The target is a nucleotidyltransferase substrate binding protein from Pseudomonadota.

Target sequence: MSELSFEALELSIAALEQGLIEHEQYPQLLTVRDGVIQRFEIAMDVSRQLMIRVLKEVFSLDAASAQKDTIREAAKFGLIADAEAWMGHLAARNRTSHTYDSEIAEQVFSHIPSFLPDARDLLQRLRTHAA

Starting nanobody, numbered sequentially along its chain: EVQLVESGGRLVRTGGSLRLSCAASGRTDGMAILGWFRQAPGKEREVVAAIFSPDGQAWHADFVKGRFTISRDNAKNTVYLQMNSLKPEDTAVYYCAALSSNRDTGEIPLYWGQGTQVTVSS

All structures and binding outcomes here were computed, and none was measured in an experiment.

## Candidate 1: Leu99Gly

The Leu99Gly variant was predicted to bind far more weakly than the starting design, which remained the incumbent. Leu99, in the binder's CDR3, had rested against target Ala8, and with glycine there the binder could not be placed reliably. Glycine removes a hydrophobic side chain and loosens the backbone, and either change may have been responsible.

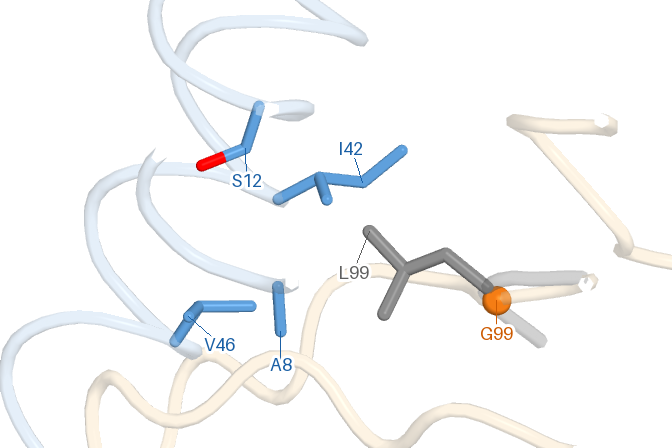
Leu99Gly laid onto the earlier design's pose, with the old side chain gray, the new residue orange and target Ala8, Ser12, Ile42 and Val46 blue. Throughout, dashed lines are the polar contacts of just the one model drawn; a bond that most other predictions lack is treated as absent in the text.

## Candidate 2: Ile108Val

Ile108Val had a favorable effect on predicted binding and became the incumbent. In CDR3, isoleucine had lain against target Ile42, Asp45 and Val46. Valine traded the Ile42 contact for one with target Gln49 and kept the backbone hydrogen bond to that glutamine. Binder Ser101 now met target Ile42 and binder Arg103 formed a salt bridge with target Glu41, while binder Leu99 left target Ala8. The shorter side chain may have let the loop settle more closely.

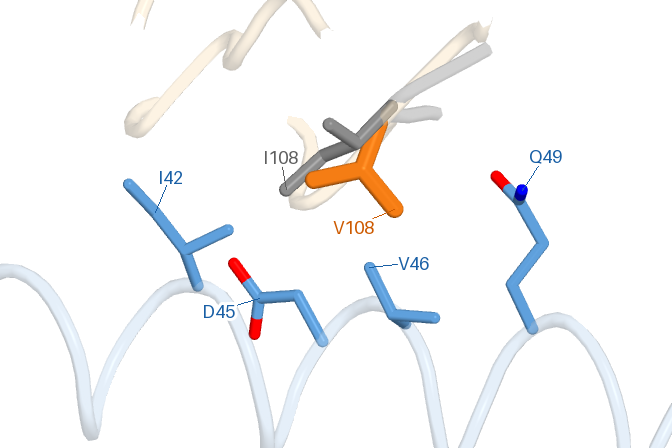
Ile108Val with target Ile42, Asp45, Val46 and Gln49.

## Candidate 3: Ala32Met

With Ala32Met, computed affinity fell below the incumbent's, and the substitution was dropped. The CDR1 alanine had only grazed target Ile42, whereas methionine pressed against both Gln38 and Ile42. Binder Leu99 regained target Ala8, but binder Ser101 lost target Ile42 and binder Val108 lost target Asp45. The long side chain probably competed with CDR3 for the same surface.

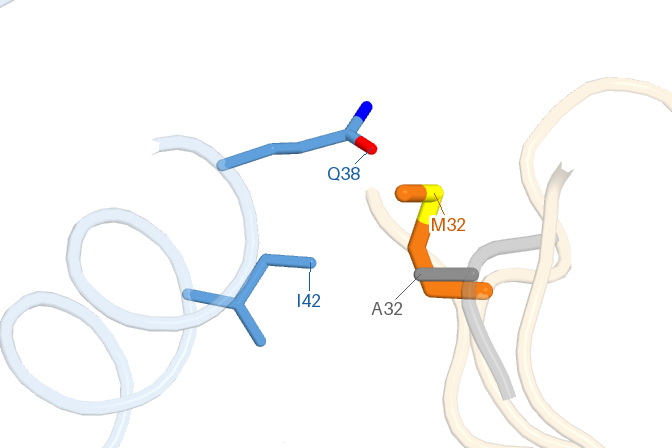
Ala32Met with target Gln38 and Ile42.

## Candidate 4: Leu99Ser

The thing to know about Leu99Ser is that it greatly weakened the modelled interaction, so leucine stayed. In the incumbent, binder Leu99 sat against target Val46, while the serine variant gave no dependable binding arrangement. Since serine fared badly without glycine's unusual flexibility, the loss of hydrophobic bulk was the likelier explanation for both results.

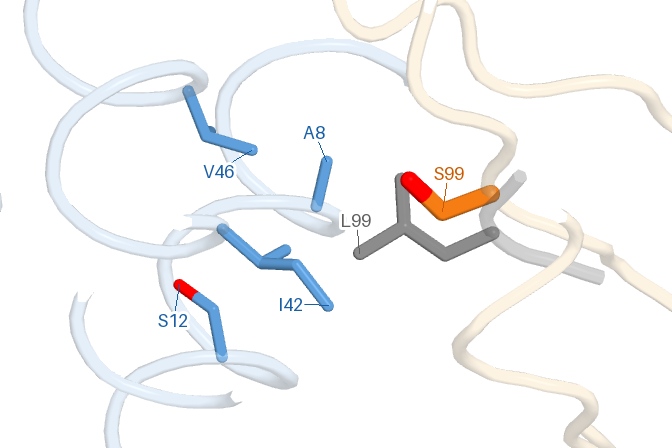
Leu99Ser with target Ala8, Ser12, Ile42 and Val46.

## Candidate 5: Pro109Asp

The Pro109Asp variant was predicted to bind more strongly than the incumbent and replaced it, with Val108 carried along. The CDR3 proline had made no lasting target contact, but aspartate touched and hydrogen-bonded to target Ser2. Binder Arg103 gained contact with target Gln38, and binder Val108 with target Leu4. The backbone hydrogen bond to target Gln49 passed from binder Val108 to Gly106, and binder Arg45 lost its salt bridge to target Glu7. The gain could have come from the new polar contact or from freeing the backbone of proline's ring.

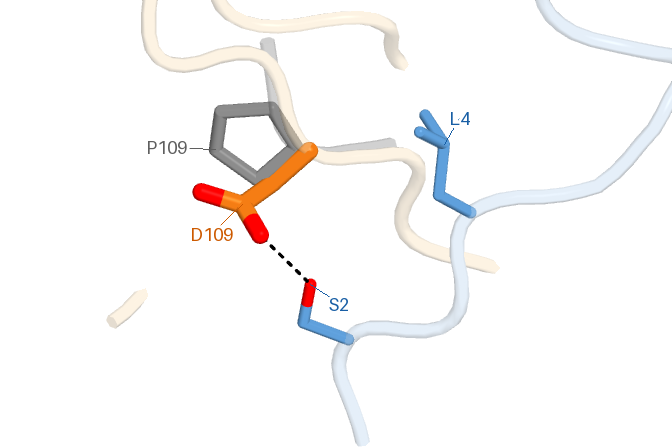
Pro109Asp with target Ser2 and Leu4.

## Candidate 6: Met31Ile

Met31Ile was neutral for predicted binding and was not kept. Neither side chain at this CDR1 position engaged the target consistently, which probably explains why exchanging one hydrophobic residue for another made little difference.

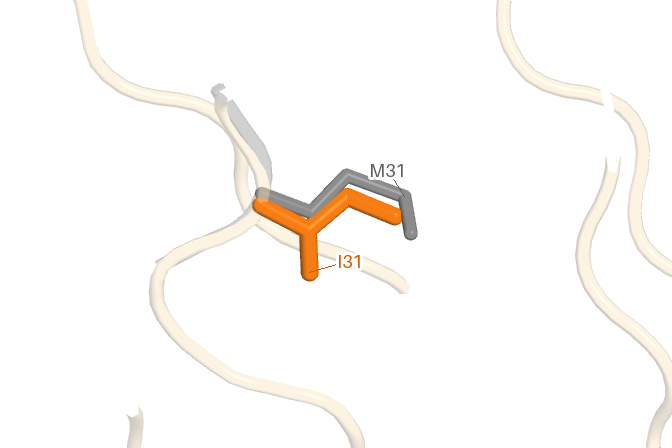
Met31Ile, with no target residue near enough to be drawn.

## Candidate 7: Gly106Glu

With Gly106Glu, computed affinity stayed at about the incumbent's level, and glycine remained. The CDR3 backbone hydrogen bond to target Gln49 gave way to a salt bridge with target Arg48 and contacts with target Asp45 and Arg93. However, the new carboxylate lay near the like charge of Asp45, and binder Asp109 no longer rested against target Ser2. These gains and costs may have cancelled.

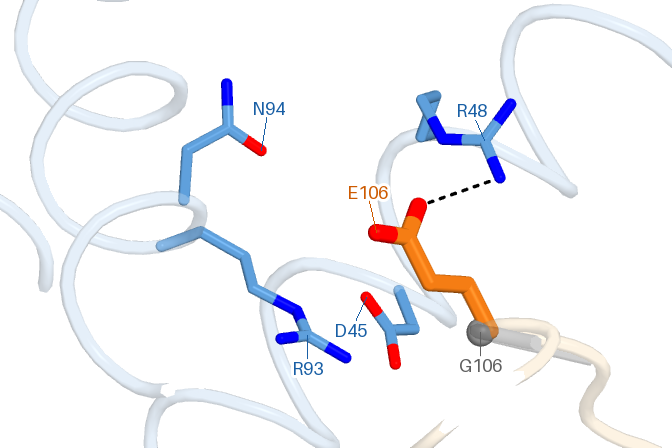
Gly106Glu with target Asp45, Arg48, Arg93 and Asn94.

## Candidate 8: Leu110Tyr

Leu110Tyr weakened the modelled interaction and was set aside. The CDR3 leucine had lain against target Glu7 and Ala8, with a hydrogen bond between its backbone and that of target Glu3. Tyrosine kept the packing and added target Ser5, but lost that bond. Binder Gly106 and Asp109 also lost their hydrogen bonds to target Gln49 and Ser2, and binder Val108 came off target Leu4. The bulky ring seems to have displaced the neighboring stretch of loop.

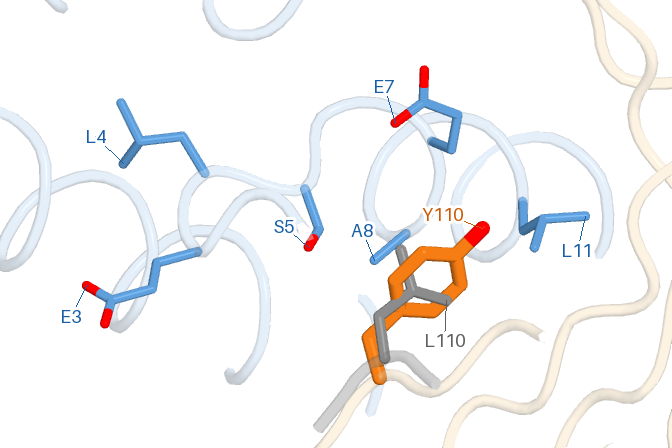
Leu110Tyr with target Glu3, Leu4, Ser5, Glu7, Ala8 and Leu11.

## Candidate 9: Arg103Ser

The Arg103Ser variant was predicted to bind on par with the incumbent, which stood. Serine gave up this CDR3 position's salt bridge to target Glu41 and its contact with target Gln38, but preserved the backbone hydrogen bond to target Arg93. The salt bridge apparently added little, as can happen when charged groups must shed water to pair.

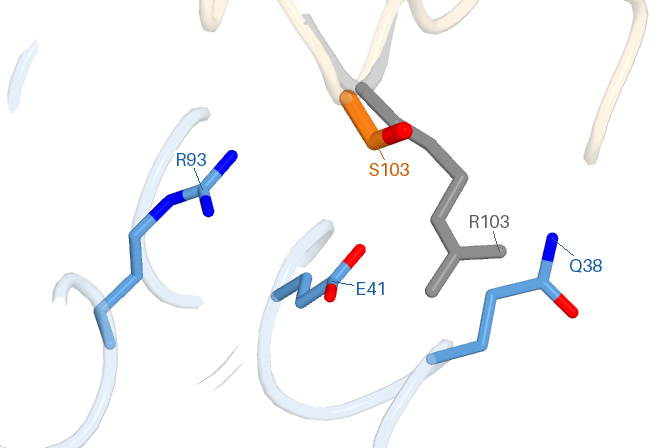
Arg103Ser with target Gln38, Glu41 and Arg93.

## Candidate 10: Leu110Asn

The effect of Leu110Asn on predicted binding was neutral, and leucine was retained. Asparagine lost leucine's contacts with target Glu3 and Glu7, but lay against target Leu4 and Ala8 and hydrogen-bonded to target Ser5 and, through its backbone, Ser2. In CDR2, binder Phe52 shifted from target Ala14, Ala15 and Gln18 to Gln38 and Ile42. Set beside the tyrosine result, this suggested that size mattered more than hydrophobicity at position 110.

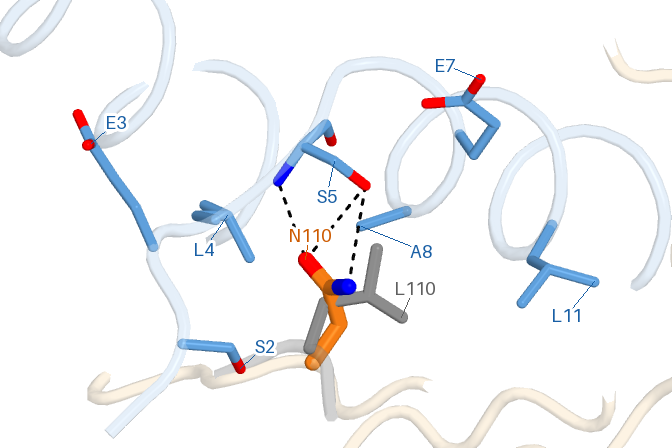
Leu110Asn with target Ser2, Glu3, Leu4, Ser5, Glu7 and Ala8.

## Candidate 11: Arg103Tyr

Computed affinity was roughly maintained with Arg103Tyr, which was not adopted. Tyrosine replaced the salt bridge with packing across target Gln38, Glu41 and Ile42, and the backbone bond to target Arg93 survived again. Binder Ile33 gained target Ala15, binder Gln57 hydrogen-bonded to target Glu22, and binder Phe52 left target Ala14, Ala15 and Gln18. Tolerance of such different side chains fitted a position that works mainly through its backbone.

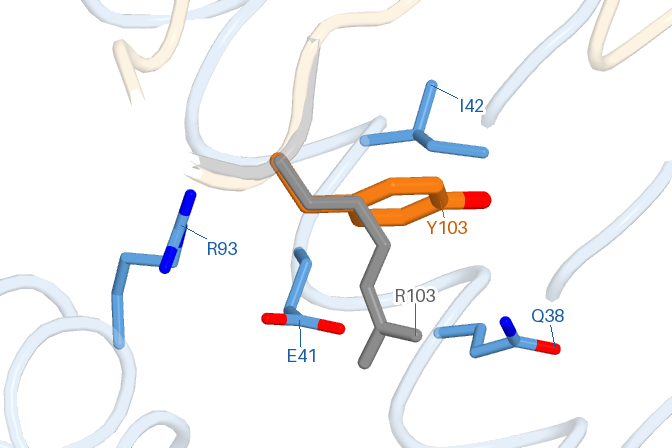
Arg103Tyr with target Gln38, Glu41, Ile42 and Arg93.

## Candidate 12: Asp109Phe

Asp109Phe left the modelled interaction about as strong as before, so aspartate stayed. Phenylalanine lost the hydrogen bond to target Ser2 and only brushed Ser2 and Leu4. Binder Ile33 and Gln57 gained contact with target Ala15 and Glu22 respectively, and binder Phe52 again moved toward target Gln38. Since the hydrogen bond appeared dispensable, the earlier gain at position 109 may have owed more to removing proline than to adding aspartate.

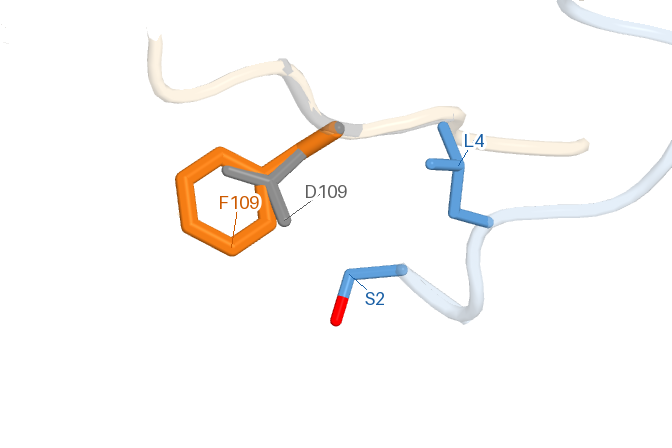
Asp109Phe with target Ser2 and Leu4.

## Candidate 13: Glu107Ser

Predicted binding of the Glu107Ser variant was comparable to the incumbent's, and it was not carried forward. Both side chains at this CDR3 position only skimmed target Gln49, so the negative charge seemed to contribute little.

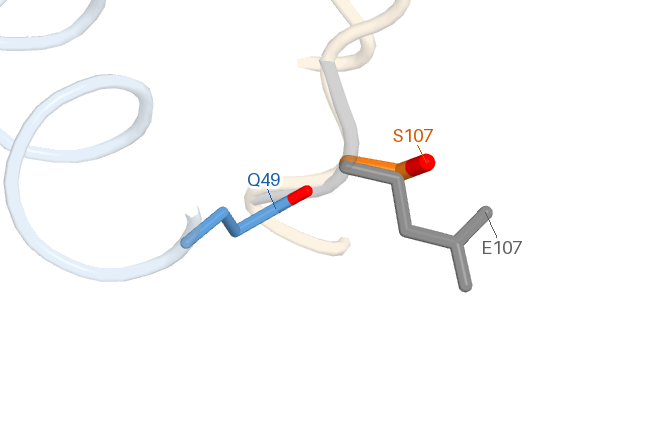
Glu107Ser with target Gln49.

## Candidate 14: Ala32Thr

Ala32Thr was neutral for computed binding, and alanine remained. Threonine turned a glancing contact with target Ile42 into a firmer one, while binder Ile33, Phe52 and Gln57 shifted as they had with Asp109Phe. Unlike methionine, it cost CDR3 no contacts, which suggested room for a modest increase in size here.

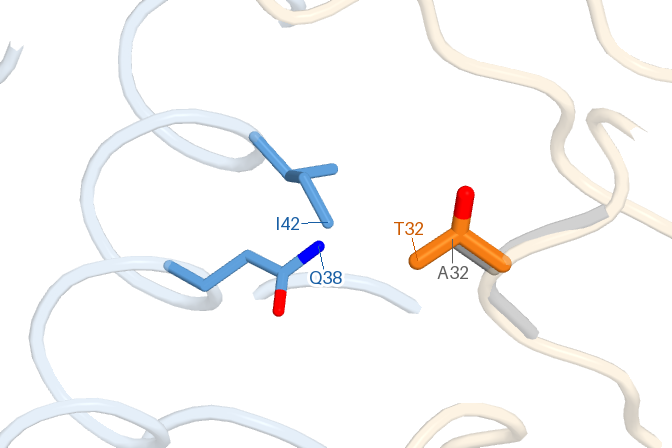
Ala32Thr with target Gln38 and Ile42.

## Candidate 15: Gln57Ser

With Gln57Ser, predicted affinity improved, and the substitution joined Val108 and Asp109 in a new incumbent. The CDR2 glutamine had lain against target Gln18 and hydrogen-bonded to its backbone and to target Arg39. Serine released Gln18 and hydrogen-bonded to target Glu22 and Arg39, perhaps because a short hydroxyl side chain fitted better beside that charged pair. Binder Ile33 gained target Ala15 and Ile42, and binder Phe52 gained target Gly35. Phe52 also left target Ala14, Ala15 and Gln18, but it had done so in neutral candidates too, so that departure alone was unlikely to explain the gain.

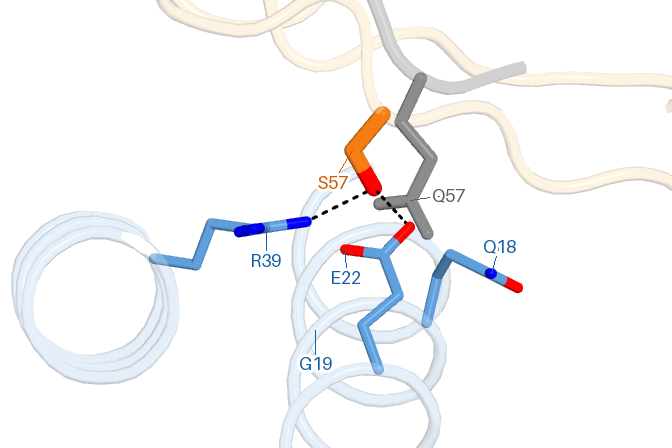
Gln57Ser with target Gln18, Gly19, Glu22 and Arg39.

## Candidate 16: Arg103Ser

Arg103Ser, now made alongside Ser57, left the strength of the modelled interaction essentially unchanged, and arginine stayed. As before, the contacts with target Gln38 and Glu41 disappeared while the backbone hydrogen bond to target Arg93 held, supporting a minor role for this side chain.

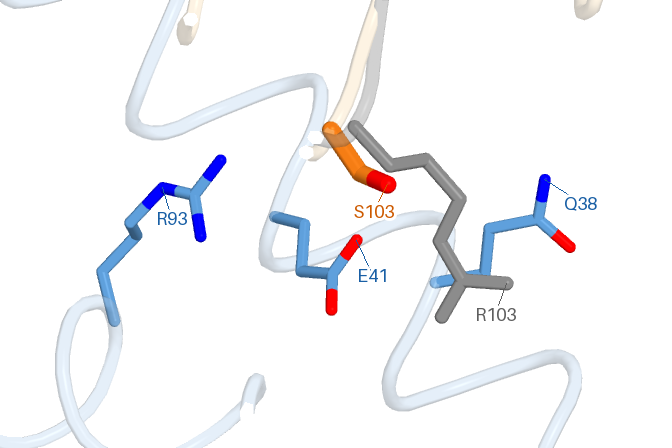
Arg103Ser with target Gln38, Glu41 and Arg93.

## Candidate 17: Phe52Tyr

The Phe52Tyr variant was expected to bind about as well as the incumbent and did not replace it. Both rings lay against target Gly35, Gln38 and Arg39. Tyrosine added a hydrogen bond to Gln38, while binder Leu110 lost contact with target Leu4. The new bond may have been offset by that loss, or may merely have replaced one to water.

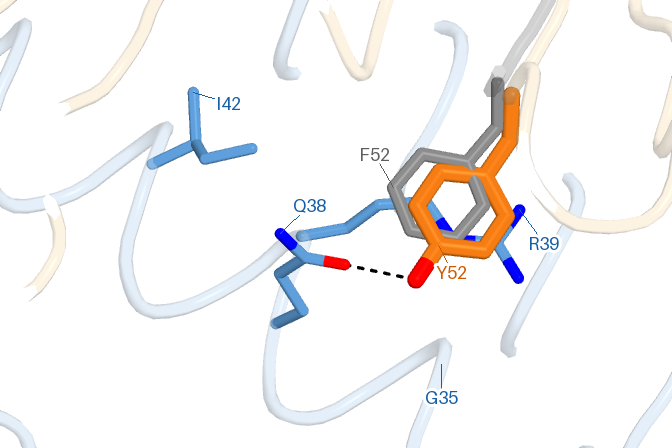
Phe52Tyr with target Gly35, Gln38, Arg39 and Ile42.

## The final design

The best design overall carried Gln57Ser, Ile108Val and Pro109Asp. It was predicted to bind far better than the start, and its interface was modelled with confidence.

Final sequence: EVQLVESGGRLVRTGGSLRLSCAASGRTDGMAILGWFRQAPGKEREVVAAIFSPDGSAWHADFVKGRFTISRDNAKNTVYLQMNSLKPEDTAVYYCAALSSNRDTGEVDLYWGQGTQVTVSS

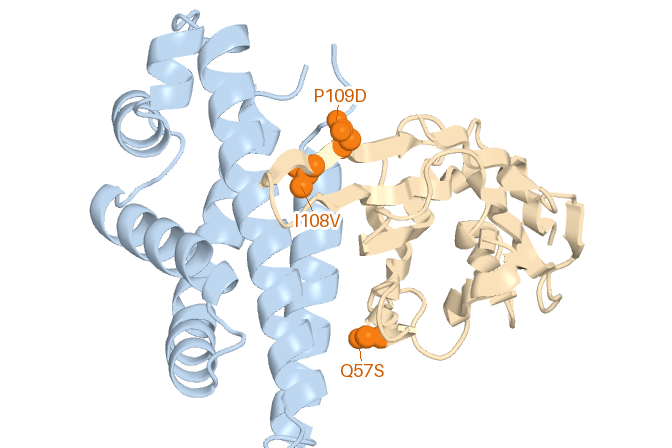
The whole final complex, with the target pale blue, the binder pale orange and the side chains that differ from the start as orange spheres.

## What the target wants from a binder

The predictions favored hydrophobic CDR3 side chains on the target helix bearing Ile42 and Val46, with leucine at binder position 99 and valine rather than isoleucine at 108. In CDR2 they favored serine at 57, bonded to target Glu22 and Arg39, and accepted either phenylalanine or tyrosine at 52. Binder Ile33, Phe37, Trp59 and Trp112 covered the target helix from Glu7 to Gln18, and binder Asp55 paired with target Arg39, but these positions were never varied.

The predictions argued most strongly against glycine or serine at binder position 99. They also disfavored proline at 109 and the added bulk of methionine at 32 or tyrosine at 110, where threonine and asparagine respectively were tolerated. The substitutions tried at 31, 103, 106 and 107 made little difference. Overall, they favored side chains sized to keep CDR3 seated on the target, and an extra salt bridge or hydrogen bond did not by itself ensure better predicted binding.